The target is a DUF397 domain-containing protein from Spongiactinospora, or possibly one domain of it, and the binder is a nanobody.

Target sequence: MGNNNGRIKVEVSPLGTGRWLRIWEISDPTSAGVHMSRAGFTTWLEAVKEGAFTPEEHYDLLRLNIGDLVAGARTTVVTTPASWKRFVADAEKGHFDEYTART

Starting nanobody: QVQLQESGGGLVAAGGSLRLSCAASGNVDSIEIIGWYRQAPGKERELVASIVDFGQLLYADSVKGRFTISRDNAKNTVYLAMASLKPEDTAVYYCAAMPKDSDSDSVVDPKGYDYWGQGTQVTVSS

A model of the two together, with the target as the first chain:
Amino acid sequence: MGNNNGRIKVEVSPLGTGRWLRIWEISDPTSAGVHMSRAGFTTWLEAVKEGAFTPEEHYDLLRLNIGDLVAGARTTVVTTPASWKRFVADAEKGHFDEYTART
Amino acid sequence: QVQLQESGGGLVAAGGSLRLSCAASGNVDSIEIIGWYRQAPGKERELVASIVDFGQLLYADSVKGRFTISRDNAKNTVYLAMASLKPEDTAVYYCAAMPKDSDSDSVVDPKGYDYWGQGTQVTVSS
């Protein structure tokens, strides 16, 4: 599974009332992902752009321990260094700004 | 309308355990998030733990591993099991609920929670 088809996806969650975003690694078909409010996503995205968020390394993969509040292991997104590098670059270009909280 | 009634607070020695209950009544199907806030004297109200209607659990870092939130849908009741209690856990604990039609983008900001119980005191002595 270490090919270039991997990607961290951000989408409006199919669960709940539309206030939740789902963040998941699409190359992992078993990933439930993390469901995060737009406000939580906004705070996290700012930290990513500033270089203040560092994924946890786990063997040759990365673990993103993210959420509005810390939760159990089900809130961890497992991704690859390639997917993460791509996500950060896209975030810096503003590709996810449409998902941030309305101000 | 939704009404929330807390119970189970009290005085407990450090290291002890308590279980809080929050009984919800009224239009309970309108609730998206239900959970617990606490407020210590001189402090702001903070989210402790909550359950989203699709099952996701949220915990504050300060209580992770010590507190467990759960619900009994047959009784419309949410529980907070508190273990390994510390004096720093002393606070009034409020049950609170965010309706599905809330316009809040934040799930931790108390402003988005329309429904509140009266609070139950938890006091942890050393």

The site on the target includes a loop bearing Thr17 and Arg19, strand residues Trp20, His35 and Ser37, helical Arg38 and Ala39, and loops around Leu69 and Arg102. All structures and outcomes here are computed, and none has been tested by experiment.

Residues are numbered sequentially along each chain, without antibody conventions. Each step changes the nanobody and is compared with the baseline, the best design so far.

What happens when serine 50 goes to histidine and glutamine 56 to asparagine, both in CDR2? Predicted binding is stronger, and this becomes the baseline. The shorter Asn56 keeps a hydrogen bond to the backbone of target His35 but no longer packs against that residue. Position 50 has no steady contact before or after. Elsewhere, binder Glu32, Leu58 and Asp61 gain contacts, so the benefit may be indirect, and neither change can be credited alone.

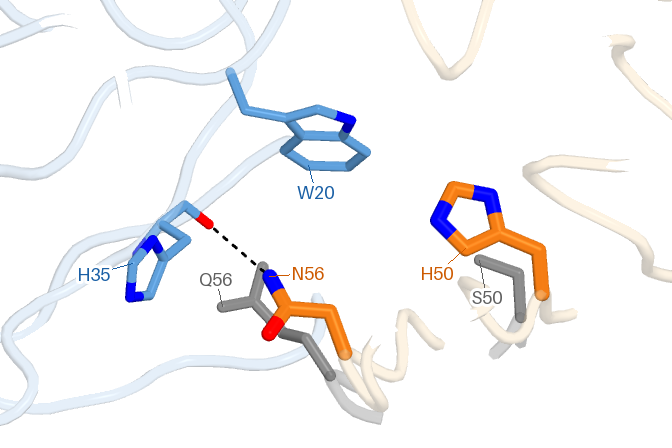
Glutamine 56 to asparagine and serine 50 to histidine near target Trp20 and His35, with old side chains gray, new ones orange and target residues blue. In every panel, a dashed line is a polar contact in that particular model; the text counts only contacts that most of the models share.

What follows from tyrosine 59 to leucine in CDR2 and aspartate 105 to glycine in CDR3? Predicted binding is far weaker. Asp105 lay against target Arg38 and Ala101 and hydrogen-bonded to the backbones of Ala39 and Arg102, whereas glycine only grazes Ala39. Position 59 makes light contact either way, so losing the aspartate is the likelier cause.

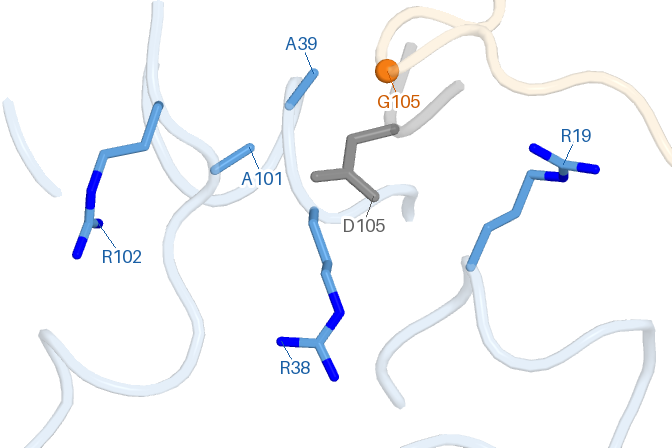
Aspartate 105 to glycine, with target Arg38, Ala39, Ala101 and Arg102.

How does leucine 58 to glycine, in CDR2, fare? It gives stronger predicted binding and is carried forward. The leucine packed against target Asp68 and Leu69, while glycine hardly reaches Leu69. However, binder Leu47 and His50 now rest on Leu69, suggesting that removing the side chain lets this hydrophobic target residue settle against them.

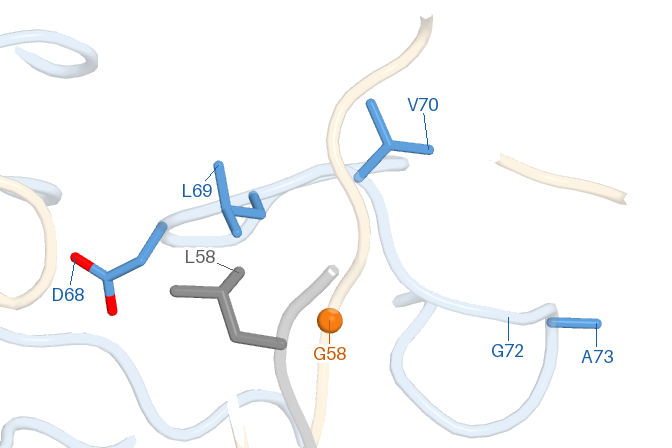
Leucine 58 to glycine beside target Asp68, Leu69 and Val70.

What about glutamate 32 to leucine in CDR1, with phenylalanine 54 to leucine in CDR2? Predicted binding is much weaker, and no reliable pose emerges. Glu32 formed a salt bridge with target Arg19 and hydrogen bonds with Thr17 and Trp20. Phe54 lay against target Leu15, Gly16, Trp20 and His35. Leucine offers neither the charge nor the broad ring, so either loss could matter.

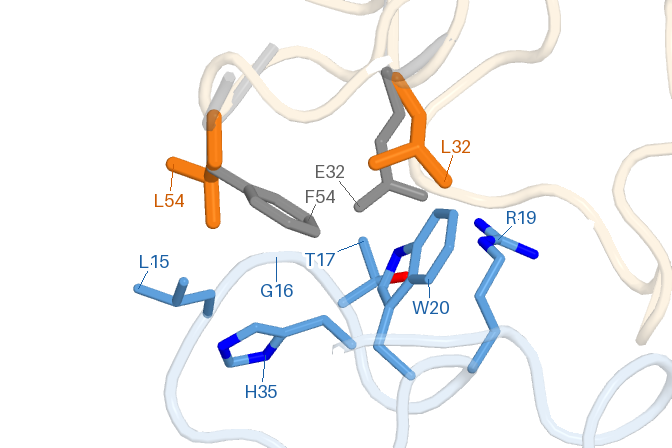
Glutamate 32 and phenylalanine 54 to leucine, overlaid on the earlier pose, with target Thr17, Arg19, Trp20 and His35.

What do serine 106 to glycine and valine 107 to arginine do in CDR3? They leave predicted binding far weaker, with no trustworthy placement. Ser106 only brushed target Ser37 and Ala39, but Val107 sat against Trp20 and Asp68. Arginine may be too large there despite the nearby negative charge, and glycine may also loosen the loop.

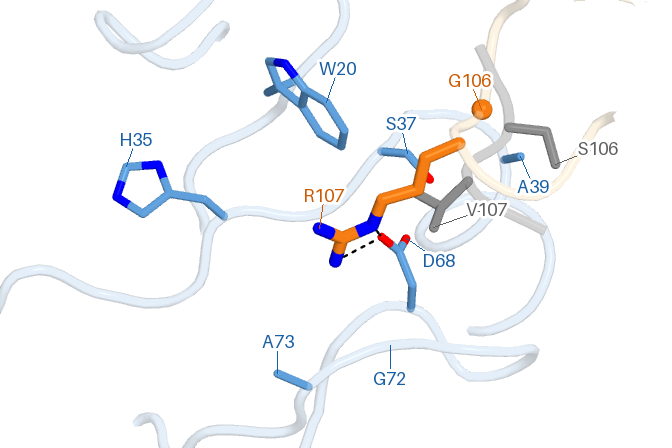
Valine 107 to arginine and serine 106 to glycine, with target Trp20, Ser37, Ala39 and Asp68.

What comes of glutamate 32 to arginine, paired with aspartate 101 to leucine in CDR3? Predicted binding is far weaker, and the pose is uncertain. Both acids lay near target Arg19, Glu32 in a salt bridge and Asp101 in glancing contact. Putting a positive charge at 32 plausibly turns attraction into repulsion, though the pair does not isolate that effect.

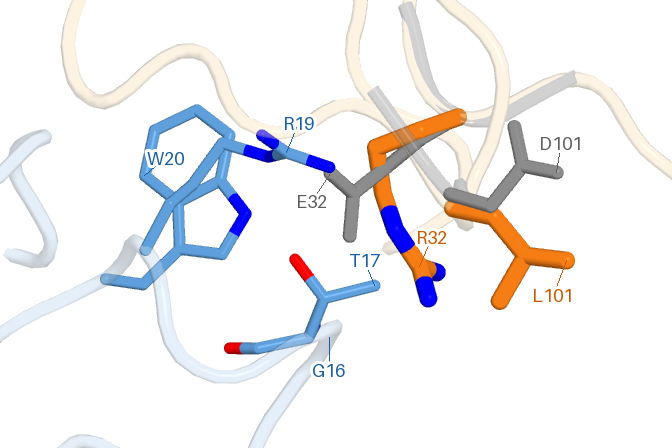
Glutamate 32 to arginine and aspartate 101 to leucine, overlaid on the earlier pose, with target Thr17, Arg19 and Trp20.

And aspartate 101 to methionine, with serine 106 to aspartate? Predicted binding is essentially unchanged, so the baseline stays. Met101 gives up the faint contact with target Arg19, while Asp106 packs on target Ala39, which serine only skimmed. The acid at 101 appears dispensable, at least in this combination.

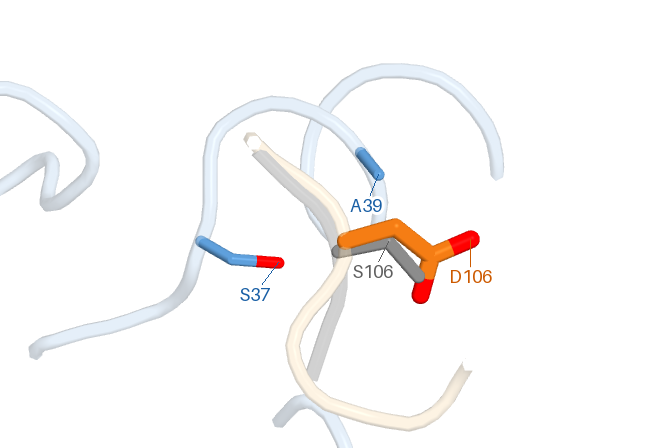
Serine 106 to aspartate beside target Ser37 and Ala39.

What is the effect of serine 102 to arginine and serine 104 to glycine, both in CDR3? Predicted binding is weaker. Both positions still hydrogen-bond to target Arg19 through their backbones, so the contacts do not explain the decline. An added positive charge near Arg19, or a floppier loop, might.

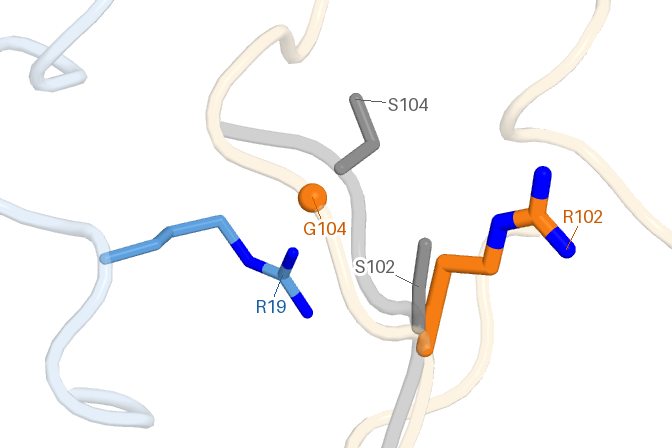
Serine 102 to arginine and serine 104 to glycine around target Arg19.

What if glycine 58 goes back to leucine while serine 104 goes to glycine? The result is far weaker predicted binding and no dependable pose. Gly58 lightly touched target Leu69, and the Ser104 backbone bonded to target Arg19. This variant differs from the first step's design, which did adopt a pose, only at 104. That suggests serine helps hold CDR3 in shape.

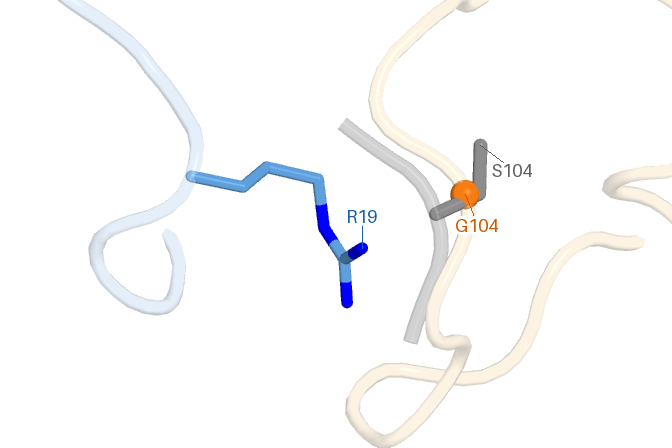
Serine 104 to glycine near target Arg19.

How does CDR3 respond to lysine 100 to proline and aspartate 105 to valine? Predicted binding becomes much weaker, without a credible pose. Lys100 packed on target Thr17 and made a backbone hydrogen bond to Arg19, and proline could distort that stretch. In this baseline Asp105 contacts target Ser37, Arg38 and Ala39 and forms a salt bridge with Arg102, which valine cannot do.

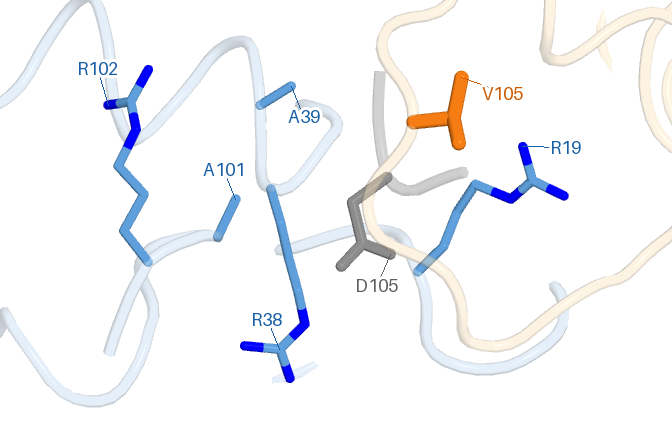
Aspartate 105 to valine, with target Arg38, Ala39 and Arg102.

Where do leucine 57 to lysine and glycine 58 to asparagine lead in CDR2? They lead to far weaker predicted binding. Position 57 has no steady contact in either form. Asn58 packs on target Leu69, but binder His50 loses that contact, and binder Asp105 loses its hold on target Ser37 and Arg38. A side chain at 58 may again be in the way, although the lysine could share the blame.

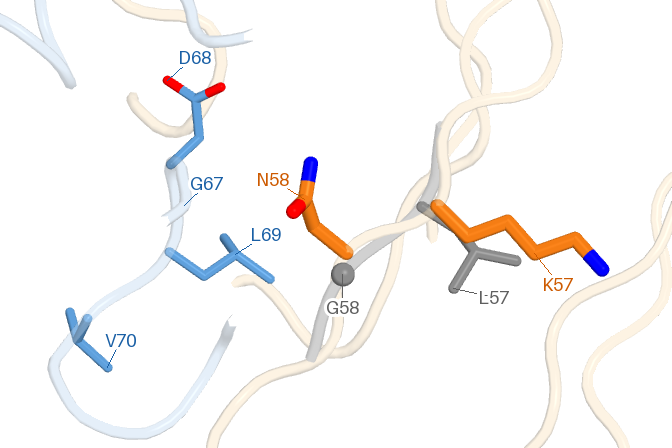
Glycine 58 to asparagine and leucine 57 to lysine near target Asp68 and Leu69.

What does valine 107 to threonine do by itself? Predicted binding is far weaker. Threonine keeps valine's packing on target Trp20 and Asp68 and even adds a hydrogen bond to Asp68. The two side chains are nearly the same shape, so the likely cost is shielding a hydroxyl from water where a methyl group fitted. An extra hydrogen bond need not pay for that.

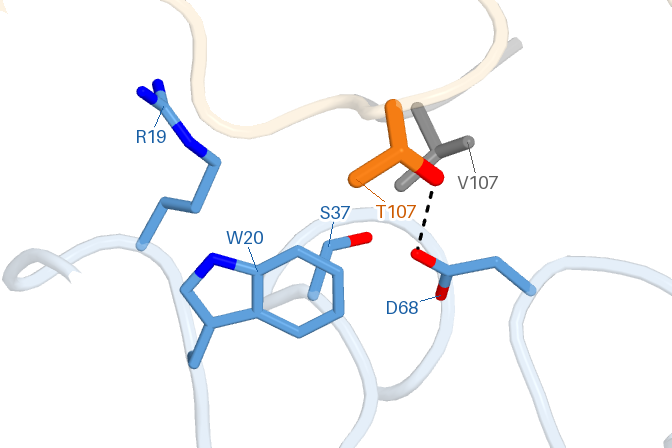
Valine 107 to threonine, with target Trp20 and Asp68.

What happens with tyrosine 59 to methionine and aspartate 101 to tryptophan? Predicted binding is far stronger, and both changes enter the baseline. Tyr59 made a backbone-to-backbone hydrogen bond with target Val70. Met59 makes one with Ala71 instead and packs on Ala71 and Gly72, perhaps because its flexible side chain suits these small residues. Trp101 loses the slight contact with target Arg19 and gains no steady one. The contacts point to methionine, but neither change is tried alone.

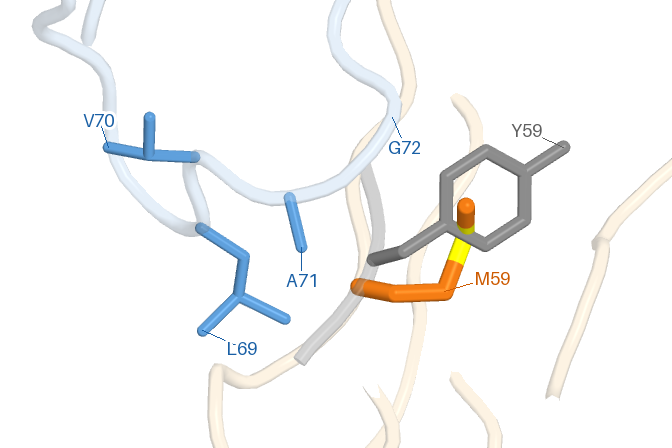
Tyrosine 59 to methionine beside target Val70, Ala71 and Gly72.

How does glutamate 32 to aspartate compare? Here predicted binding is weaker. Aspartate retains the salt bridge to target Arg19 and the hydrogen bond to Trp20, but loses the bonds to Thr17 and the packing on Thr17 and Trp20. Being one carbon shorter, it apparently cannot reach all of glutamate's partners.

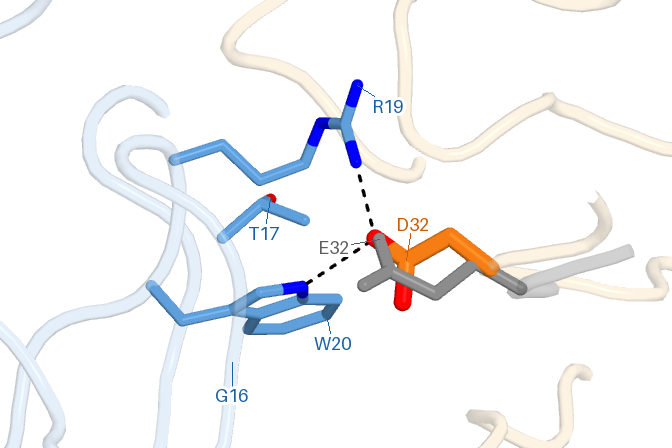
Glutamate 32 to aspartate, with target Thr17, Arg19 and Trp20.

What about isoleucine 33 to valine in CDR1, with asparagine 56 to threonine? Predicted binding holds about level, and the baseline is kept. Valine packs on target Trp20 as isoleucine did. Thr56 loses the hydrogen bond to the backbone of target His35 and only brushes that residue, suggesting that the bond contributes little.

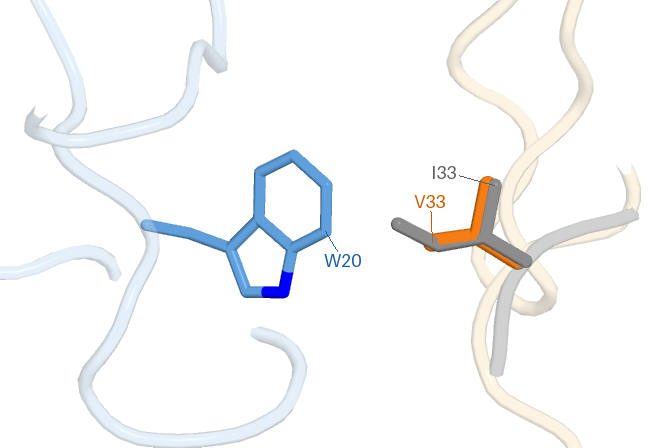
Isoleucine 33 to valine beside target Trp20.

What results from valine 52 to proline in CDR2 and valine 107 to isoleucine? Predicted binding is much weaker, and no pose can be trusted. Both valines packed against target Trp20. Proline may bend CDR2, or isoleucine's extra carbon may crowd a snug space, and this step cannot separate the two.

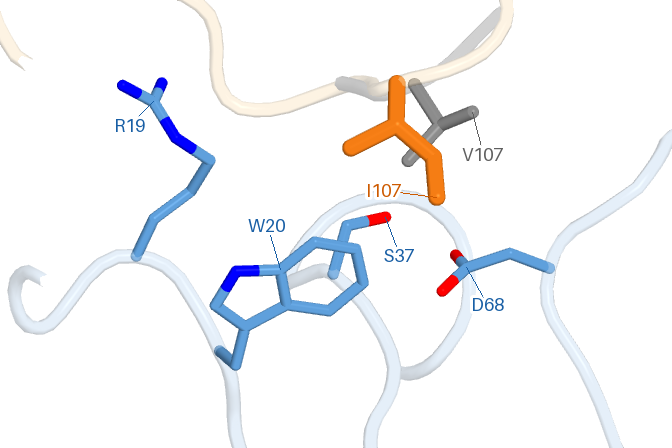
Valine 107 to isoleucine, with target Trp20 and Asp68.

How do lysine 100 to valine and serine 106 to leucine fare? Far weaker binding is predicted. Val100 still packs on target Thr17, and Leu106, like serine, just grazes Ala39. Binder Glu32, however, loses its bond to the backbone of target Thr17 and its packing on Trp20, and binder His50 leaves target Leu69. The harm may therefore come from a shift across the interface.

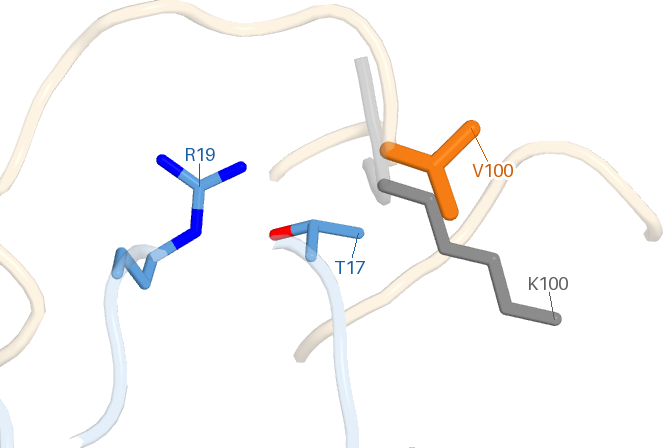
Lysine 100 to valine near target Thr17 and Arg19.

The best design overall carries His50, Asn56, Gly58, Met59 and Trp101. Its modelled interface is confident, and its predicted binding is far stronger than that of the starting nanobody.

Final nanobody: QVQLQESGGGLVAAGGSLRLSCAASGNVDSIEIIGWYRQAPGKERELVAHIVDFGNLGMADSVKGRFTISRDNAKNTVYLAMASLKPEDTAVYYCAAMPKWSDSDSVVDPKGYDYWGQGTQVTVSS

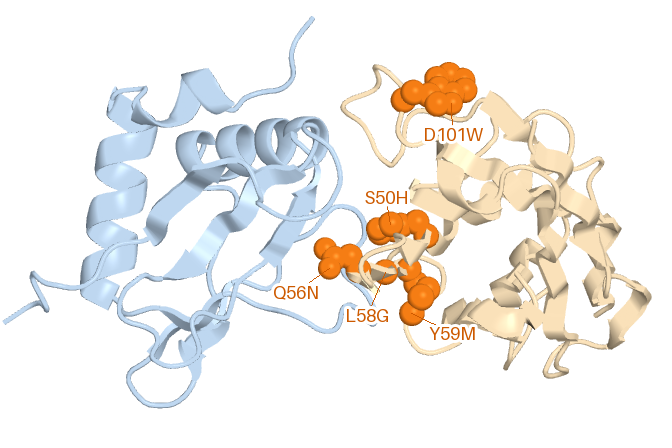
The whole final complex, with the target pale blue, the binder pale orange and side chains that differ from the start as orange spheres.

For this target, the predictions favor hydrophobic cover for Trp20, supplied by binder Ile33, Val52, Phe54 and Val107, with two acids nearby. Binder position 32 needs both the charge and the length of glutamate to engage target Thr17, Arg19 and Trp20. Binder Asp105 links target Ser37, Arg38, Ala39 and Arg102, though the evidence for keeping it comes from paired changes.

Along the target loop from Leu69 to Gly72, the predictions favor glycine at binder position 58 and, in company with Trp101, methionine at 59. Binder positions 33, 56 and 101 appear to allow some variety. They argue against a shorter or nonacidic residue at 32 and a polar one at 107, and, less certainly, against extra bulk at 107, glycine at 104, replacing Lys100, or proline at 52.